The target was the cyclic nucleotide-binding domain-containing protein of Acetobacter malorum.

Target sequence: MFSALRLFDGVSKREKRVLLSSVKKTMFAPGVILFKKNDKPKNLWIVFDGIIHLRSPHPEKKENITVMSMITGDFLLPAAVVTRQPYLLEAYCASAATMLQIDANIIDVLCSLHSSFAAEAQ

Starting nanobody (VHH) binder, numbered sequentially along the chain: QVQLVESGGGLVQAGGSLRLSCAASGSTFRMDIAGWYRQAPGKQRDFLAVIDTDDDTDYADSVKGRFTISRDNAKNTAYLQMNSLKVEDTAVYYCAAISFSPRFSYYWGQGTQVTVSS

Folding the sequences together gives this model.
């Protein structure tokens, strides 16, 4: 059972100040691609409002296969962010969406300092 | 829908005091990290104070000793007590909060004007 509370447990008060100052809130139109398959993660994305589809292109049809639908509170492929591995799926705005984003470099700092944070993200 | 609402701003003479409140609507939203910021015209938004669930606090050097952040979990409210106010404290004051449970969430308030006159 993973939760944001367990993910950020043990973060110092200085790191909590940095986290509070670093979250950005951005609105996107329907149809926007937040990241593509094989992109290197630049942000940790969290759904604030709206619907995001994690999807893979169909190799022969002119359509995409939706693997997961993500809603308010969901993290978009957080393991890829923590490990700095390429995304295995693209993120598509199935509706108008409001997203929270945290620079992946800030997540790197948190993971290098707290082994429990890295384990929870995987 | 959770909303942060600041109150307690207004006009005050230099040397005076104000207490700002930041109330969170929504019974499921808890302020795991709460903070206060301000923005004067033409300037960047400045950090003032932060408090966590253990009541550990941190302050910007410019307000240490004059401002005190606190919280009331029963009312789901954060406060900023501002003493010994100066004209340079004139700004729009904003609260912000993170909740980690049940889901990660993040909100800013609309701001409240504080005006300190000489």
């Amino acid at each position: 059972m993973f939760s944001a509370l367990r993910l950020f447990d043990g973060v110092s008060k200085r790191e909590k100040r940095v986290l509070l100052s670093s979250v950005k809130k951005t609105m996107f139109a329907p149809g926007v691609i937040l990241f593509k398959k094989n992109d290197k993660p630049k942000n940790l994305w969290i759904v604030f409002d709206g619907i995001i589809h994690l999807r893979s292109p169909h190799p022969e049809k002119k359509e995409n296969i939706t693997v997961m639908s993500m809603i308010t509170g969901d993290f978009l492929l957080p393991a890829a962010v923590v490990t700095r591995q390429p995304y295995l799926l693209e993120a598509y705005c199935a509706s108008a969406a409001t997203m929270l984003q945290i620079d992946a470099n800030i997540i790197d700092v948190l993971c290098s300092l707290h082994s429990s944070f890295a384990a929870e993200a995987q | 829908q959770v909303q942060l609402v600041e109150s307690g701003g207004g006009l005050v003479q230099a040397g005076g005091s104000l207490r700002l409140s930041c109330a969170a609507s929504g019974s499921t939203f808890r302020m795991d990290i709460a903070g206060w910021y301000r923005q004067a015209p033409g300037k960047q938004r400045d950090f003032l104070a932060v408090i966590d669930t253990d009541d550990d606090t941190d302050y910007a050097d410019s307000v240490k000793g004059r401002f005190t952040i606190s919280r009331d979990n029963a009312k789901n409210t954060a406060y900023l007590q501002m003493n010994s106010l100066k004209v340079e404290d004139t700004a729009v004051y904003y609260c912000a909060a993170i909740s980690f449970s049940p889901r990660f969430s993040y909100y800013w308030g609309q701001g409240t004007q504080v005006t300190v006159s000489s």

All structures and effects on binding were computed, not measured.

## Mutant 1: D58A, F100W

Binder D58 in CDR2 formed a salt bridge with target R17, and F100 in CDR3 lay against target A4, L5, F8 and L19. Together, D58A and F100W were predicted to impair binding severely. No reliable binding mode emerged, perhaps because alanine removed the charge pair or tryptophan crowded the hydrophobic patch.

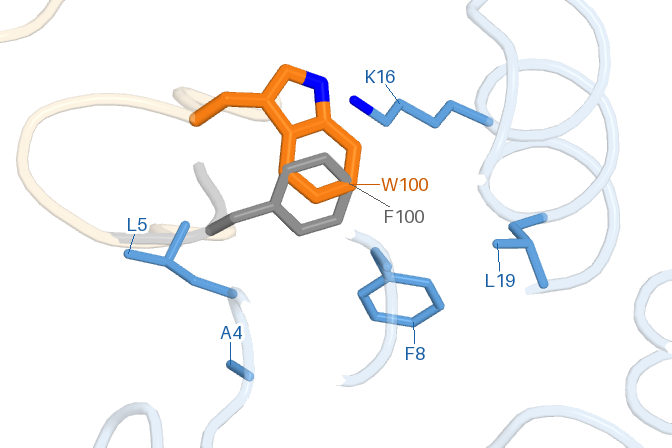
F100W beside target A4, L5, F8, K16 and L19, with the old side chain in gray, the new one in orange and target residues in blue. These views use one predicted model apiece and draw its polar contacts as dashes; the description keeps to bonds found in a majority of the models.

## Mutant 2: R30S, V50L

R30S changed a CDR1 residue with no persistent target contact, and V50L a CDR2 residue touching target R17. The predicted effect was negative, and the starting design was kept. The complex could not be modelled with confidence; the longer leucine may have fitted poorly beside R17.

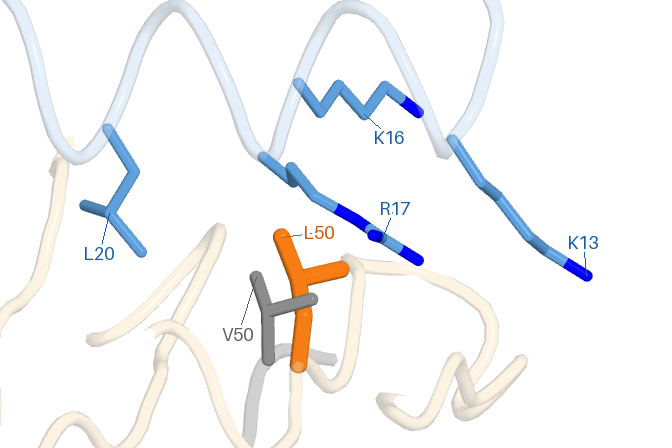
V50L near target K13, K16, R17 and L20.

## Mutant 3: I33M, D58I

I33M altered the CDR1 contact with target K16 and L20, while D58I replaced the partner of target R17. This pair was computed to be highly unfavorable. The binder had no dependable placement, and, as in mutant 1, losing the salt bridge was a plausible cause.

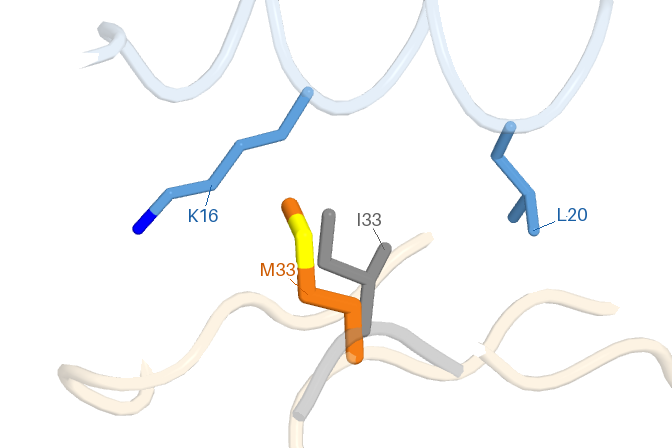
I33M, superimposed on the earlier design's pose, with target K16 and L20.

## Mutant 4: D54N, Y106F

Binder D54 in CDR2 had no stable contact, whereas Y106 in CDR3 rested on target V23 and L100. D54N with Y106F was predicted to improve binding, giving the best design so far. N54 remained unengaged. F106 kept both contacts and added target L20 and a backbone hydrogen bond to target K25, while binder framework Y37 gained packing against target S21. Removing the hydroxyl may have suited this nonpolar surface, although neither mutation was tested alone.

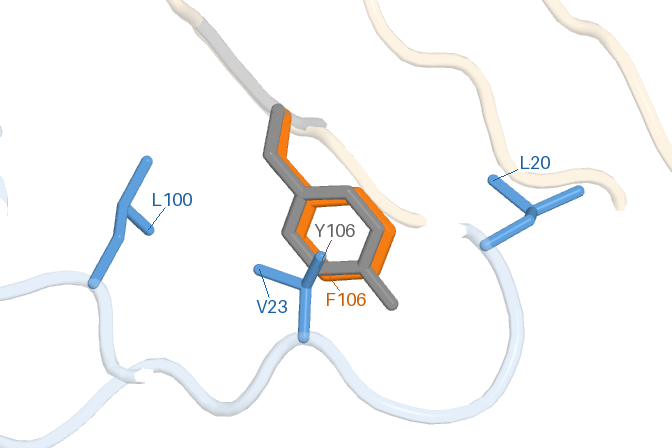
Y106F with target L20, V23 and L100.

## Mutant 5: Y59F, S105F

Y59F changed a CDR2 residue that made a backbone hydrogen bond to target R17, and S105F a CDR3 residue that grazed target L100. The predicted effect was strongly negative. No convincing complex formed, possibly because a ring could not fit in the serine's place.

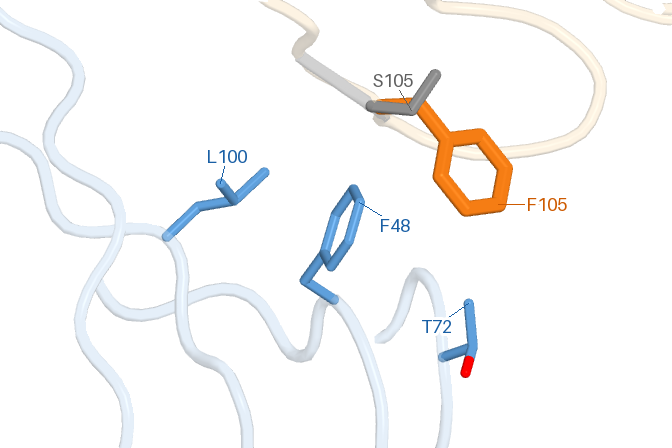
S105F near target F48, T72 and L100.

## Mutant 6: A34V, F106L

Binder A34 in CDR1 only brushed target L20, while F106 covered target L20, V23 and L100. A34V with F106L was predicted to impair binding greatly. The binding mode became uncertain; leucine may have been too small to stand in for the ring.

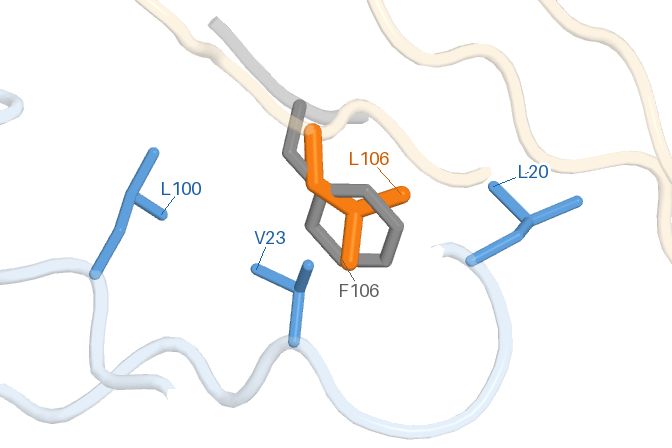
F106L, overlaid on the earlier design's pose, with target L20, V23 and L100.

## Mutant 7: D56Q, D58T

D56Q and D58T neutralized two CDR2 aspartates, the first touching target K13 and the second paired with target R17. The mutant was computed to be very unfavorable. Its contacts could not be assigned reliably, but less negative charge probably matched this basic helix poorly.

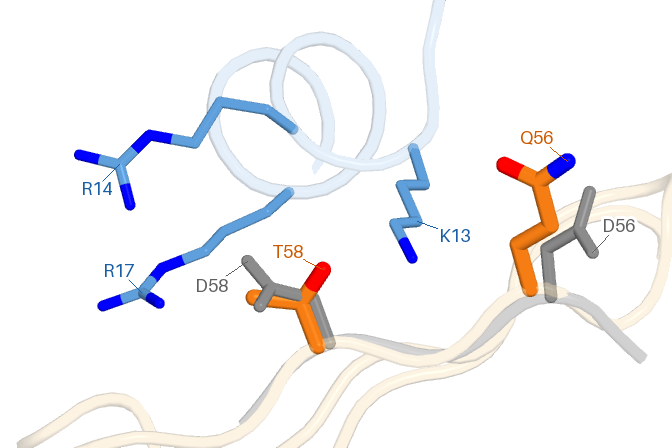
D58T and D56Q, placed on the earlier design's pose, with target K13, R14 and R17.

## Mutant 8: A34V, R103Y

A34V, at the fringe of target L20, was now paired with R103Y in CDR3. The arginine had hydrogen-bonded to the backbone of target T72 and touched target G73. The predicted effect was positive, and both mutations were carried forward. V34 stayed marginal, while Y103 lost the hydrogen bond but lay against T72 and G73. A flat ring may suit this loop, though valine could also have contributed. The tolerance of A34V pointed to F106L as the likelier problem in mutant 6.

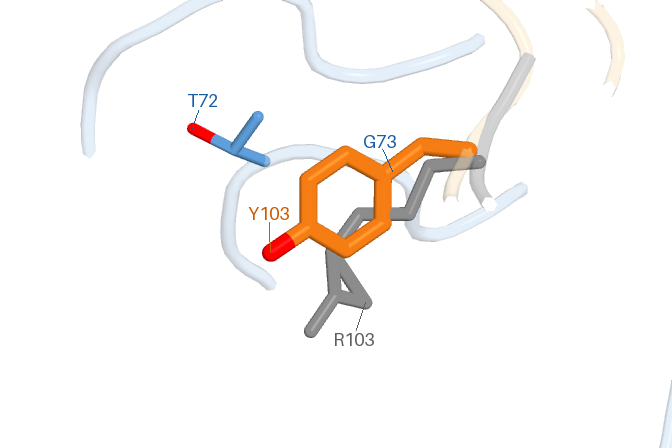
R103Y with target T72 and G73.

## Mutant 9: D56W, I98V

Binder D56 now made only glancing contact with target K13, and I98 in CDR3 sat against target L19 and L20. D56W with I98V was computed to be unfavorable. W56 packed against K13, but V98 no longer reached L19, and binder F104 lost target F75. The lost hydrophobic packing may have outweighed the gain.

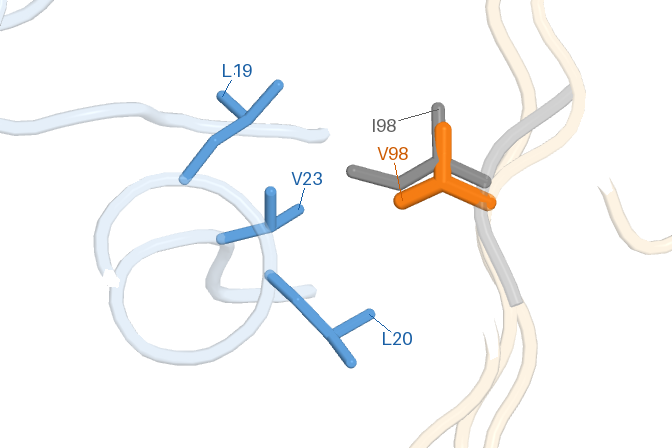
I98V near target L19, L20 and V23.

## Mutant 10: V34S, F106L

V34S changed a marginal neighbor of target L20, and F106L replaced the ring spanning target L20, V23 and L100. The pair was predicted to impair binding. S34 remained marginal. L106 kept V23 and the backbone hydrogen bond to target K25 but lost both leucines, and binder F104 lost target F75. This again suggested that the surface needed a ring's breadth.

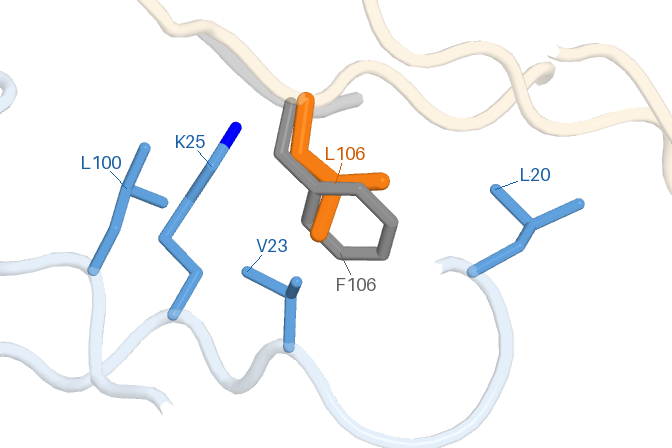
F106L with target L20, V23, K25 and L100.

## Mutant 11: D52R, I98F

Binder D52 in CDR2 formed a salt bridge with target K16, and I98 contacted target L19 and L20. For D52R with I98F, the predicted effect was large and negative. No trustworthy pose was obtained. Repulsion between arginine and K16, or crowding by phenylalanine, could have been responsible.

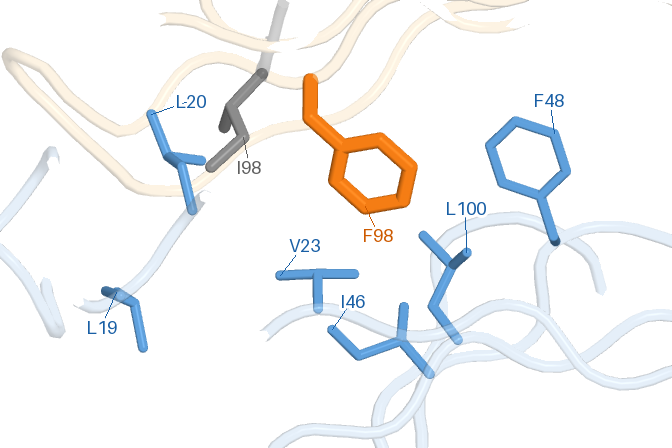
I98F among target L19, L20, V23, I46, F48 and L100.

## Mutant 12: I33L, D55S

I33L reshaped the side chain touching target K16 and L20, and D55S changed a CDR2 residue without a lasting contact. The combination was computed to be favorable and became the best design so far. L33 had the same partners and S55 gained none, so the contacts did not explain the result.

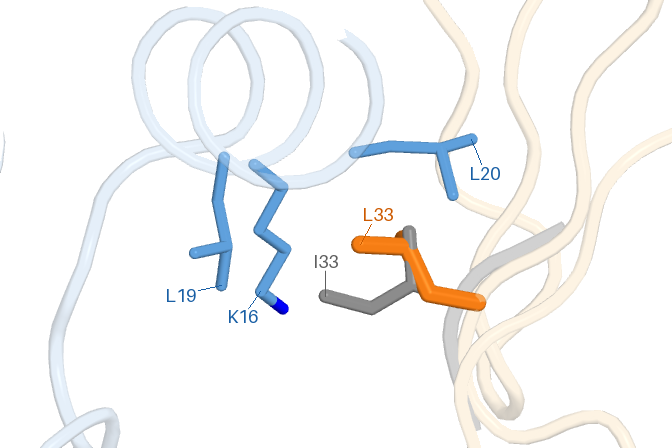
I33L near target K16, L19 and L20.

## Mutant 13: L33M, V50I

Binder L33 lay against target K16 and L20, and V50 against target R17. L33M with V50I was predicted to impair binding. Yet both reached more of the target: M33 added L19, and I50 added K16 and L20. Binder T57 also gained a backbone hydrogen bond to target K13. The longer side chains may have crowded the helix, consistent with mutants 2 and 3.

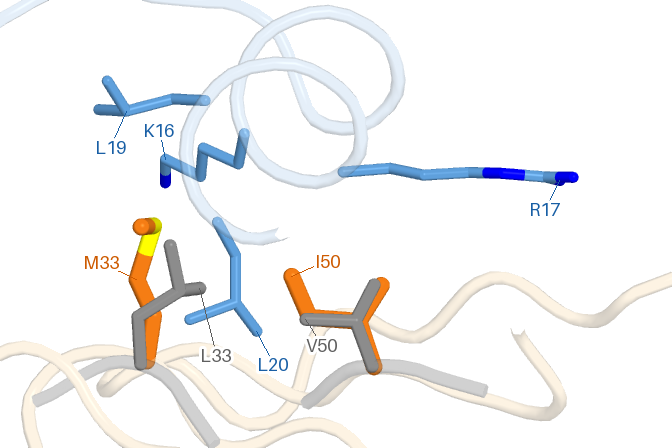
V50I and L33M with target K16, R17, L19 and L20.

## Mutant 14: L33I, I98V

L33I restored the original residue facing target K16 and L20, while I98V shortened the one touching target L19 and L20. The computed result was highly unfavorable. I33 kept its partners, and V98 again lost L19. That gap probably contributed, although the contacts did not account for the size of the effect.

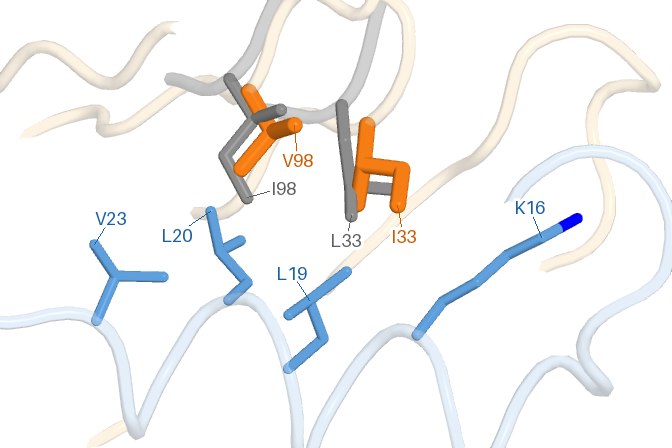
L33I and I98V with target K16, L19, L20 and V23.

## Mutant 15: F100A, F104I

F100A and F104I removed two CDR3 rings. F100 had contacted target A4, L5, F8 and L19, and F104 target A4, F8, V23, I46, F75 and L100. The mutations were predicted to impair binding sharply. A100 retained only L5, I104 only A4 and I46, and binder I98 traded target L19 for F8. The smaller side chains probably left the hydrophobic surface poorly filled.

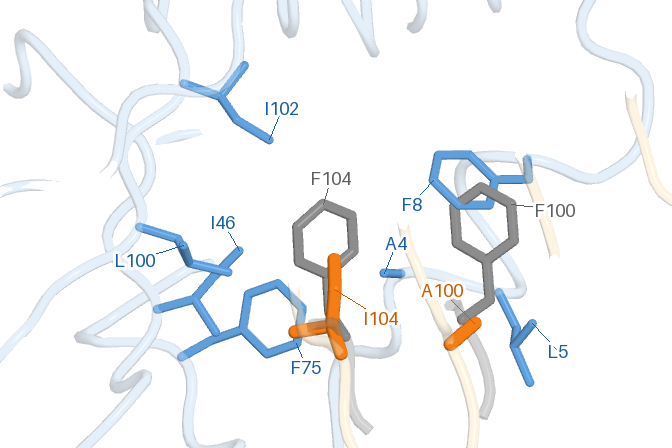
F104I and F100A among target A4, L5, F8, I46, F75, L100 and I102.

## Mutant 16: A97V, F104T

A97V enlarged a CDR3 residue that skimmed target L20, and F104T replaced the ring lodged among target F8, I46, F75 and their neighbors. The predicted effect was strongly negative. V97 stayed peripheral, and T104 touched only F75. Binder F100 lost target L5 and L19, and binder Y59 its hydrogen bond to target R17, suggesting that the F104 ring had helped seat the wider interface.

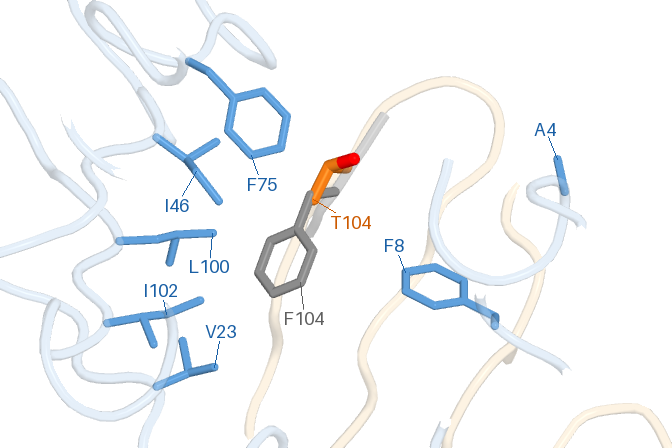
F104T among target A4, F8, V23, I46, F75, L100 and I102.

## Mutant 17: Y59F, I98V

Binder Y59 made a backbone hydrogen bond to target R17, and I98 met target L19 and L20. Y59F with I98V was computed to be unfavorable. F59 preserved the bond, which needed no hydroxyl, but V98 lost L19 and binder L33 lost L20. As in the other I98V mutants, valine appeared too short.

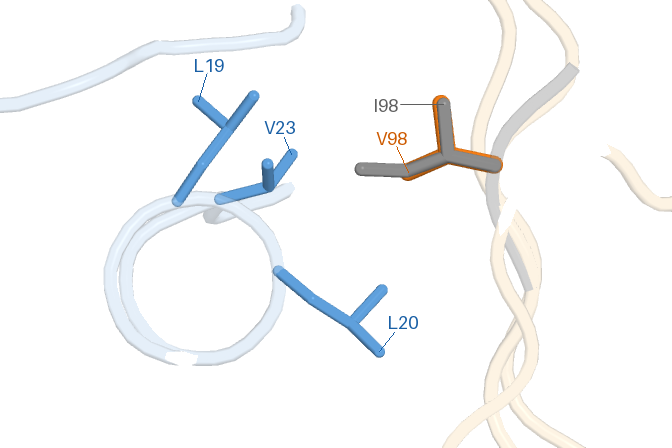
I98V beside target L19, L20 and V23.

## Final design

Mutant 12 was the best overall, carrying I33L, A34V, D54N, D55S, R103Y and Y106F. It was predicted to bind far better than the starting design, with a confidently modelled interface.

Final sequence: QVQLVESGGGLVQAGGSLRLSCAASGSTFRMDLVGWYRQAPGKQRDFLAVIDTNSDTDYADSVKGRFTISRDNAKNTAYLQMNSLKVEDTAVYYCAAISFSPYFSFYWGQGTQVTVSS

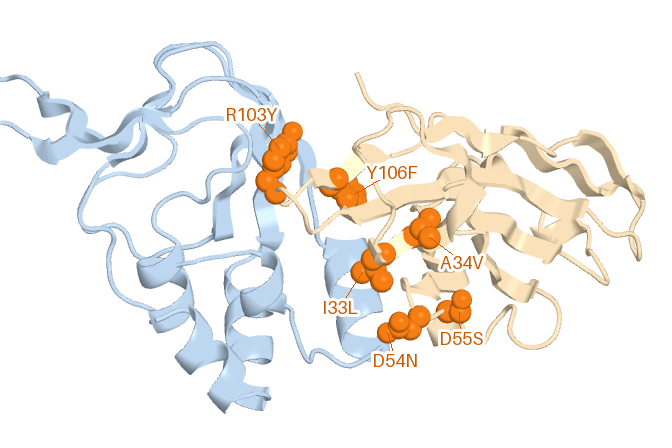
The final complex, with the target in pale blue, the binder in pale orange and side chains differing from the start as orange spheres.

The predictions favored an aromatic CDR3 over the target's hydrophobic surface: F100 against target A4, L5, F8 and L19; F104 against target A4, F8, V23, I46, F75 and L100; and F106 across target L20, V23 and L100. Alongside these, binder Y103 covered target T72 and G73, and binder Y107 met target F48.

Along the target's basic helix, they favored acidic partners, with binder D52 paired to K16 and D58 to R14 and R17. Closely sized aliphatic residues, binder L33, V50 and I98, filled the space against target K16, R17, L19 and L20. Framework Y37 and F47, never varied, contacted target S21 and R17, respectively.

Because mutations came in pairs, individual preferences remain inferences. On that basis, the predictions argued against removing the salt-bridging aspartates, replacing the rings at binder positions 100, 104 and 106 with smaller side chains, shortening I98, introducing methionine at 33, or adding bulk at 50, 98, 100 or 105.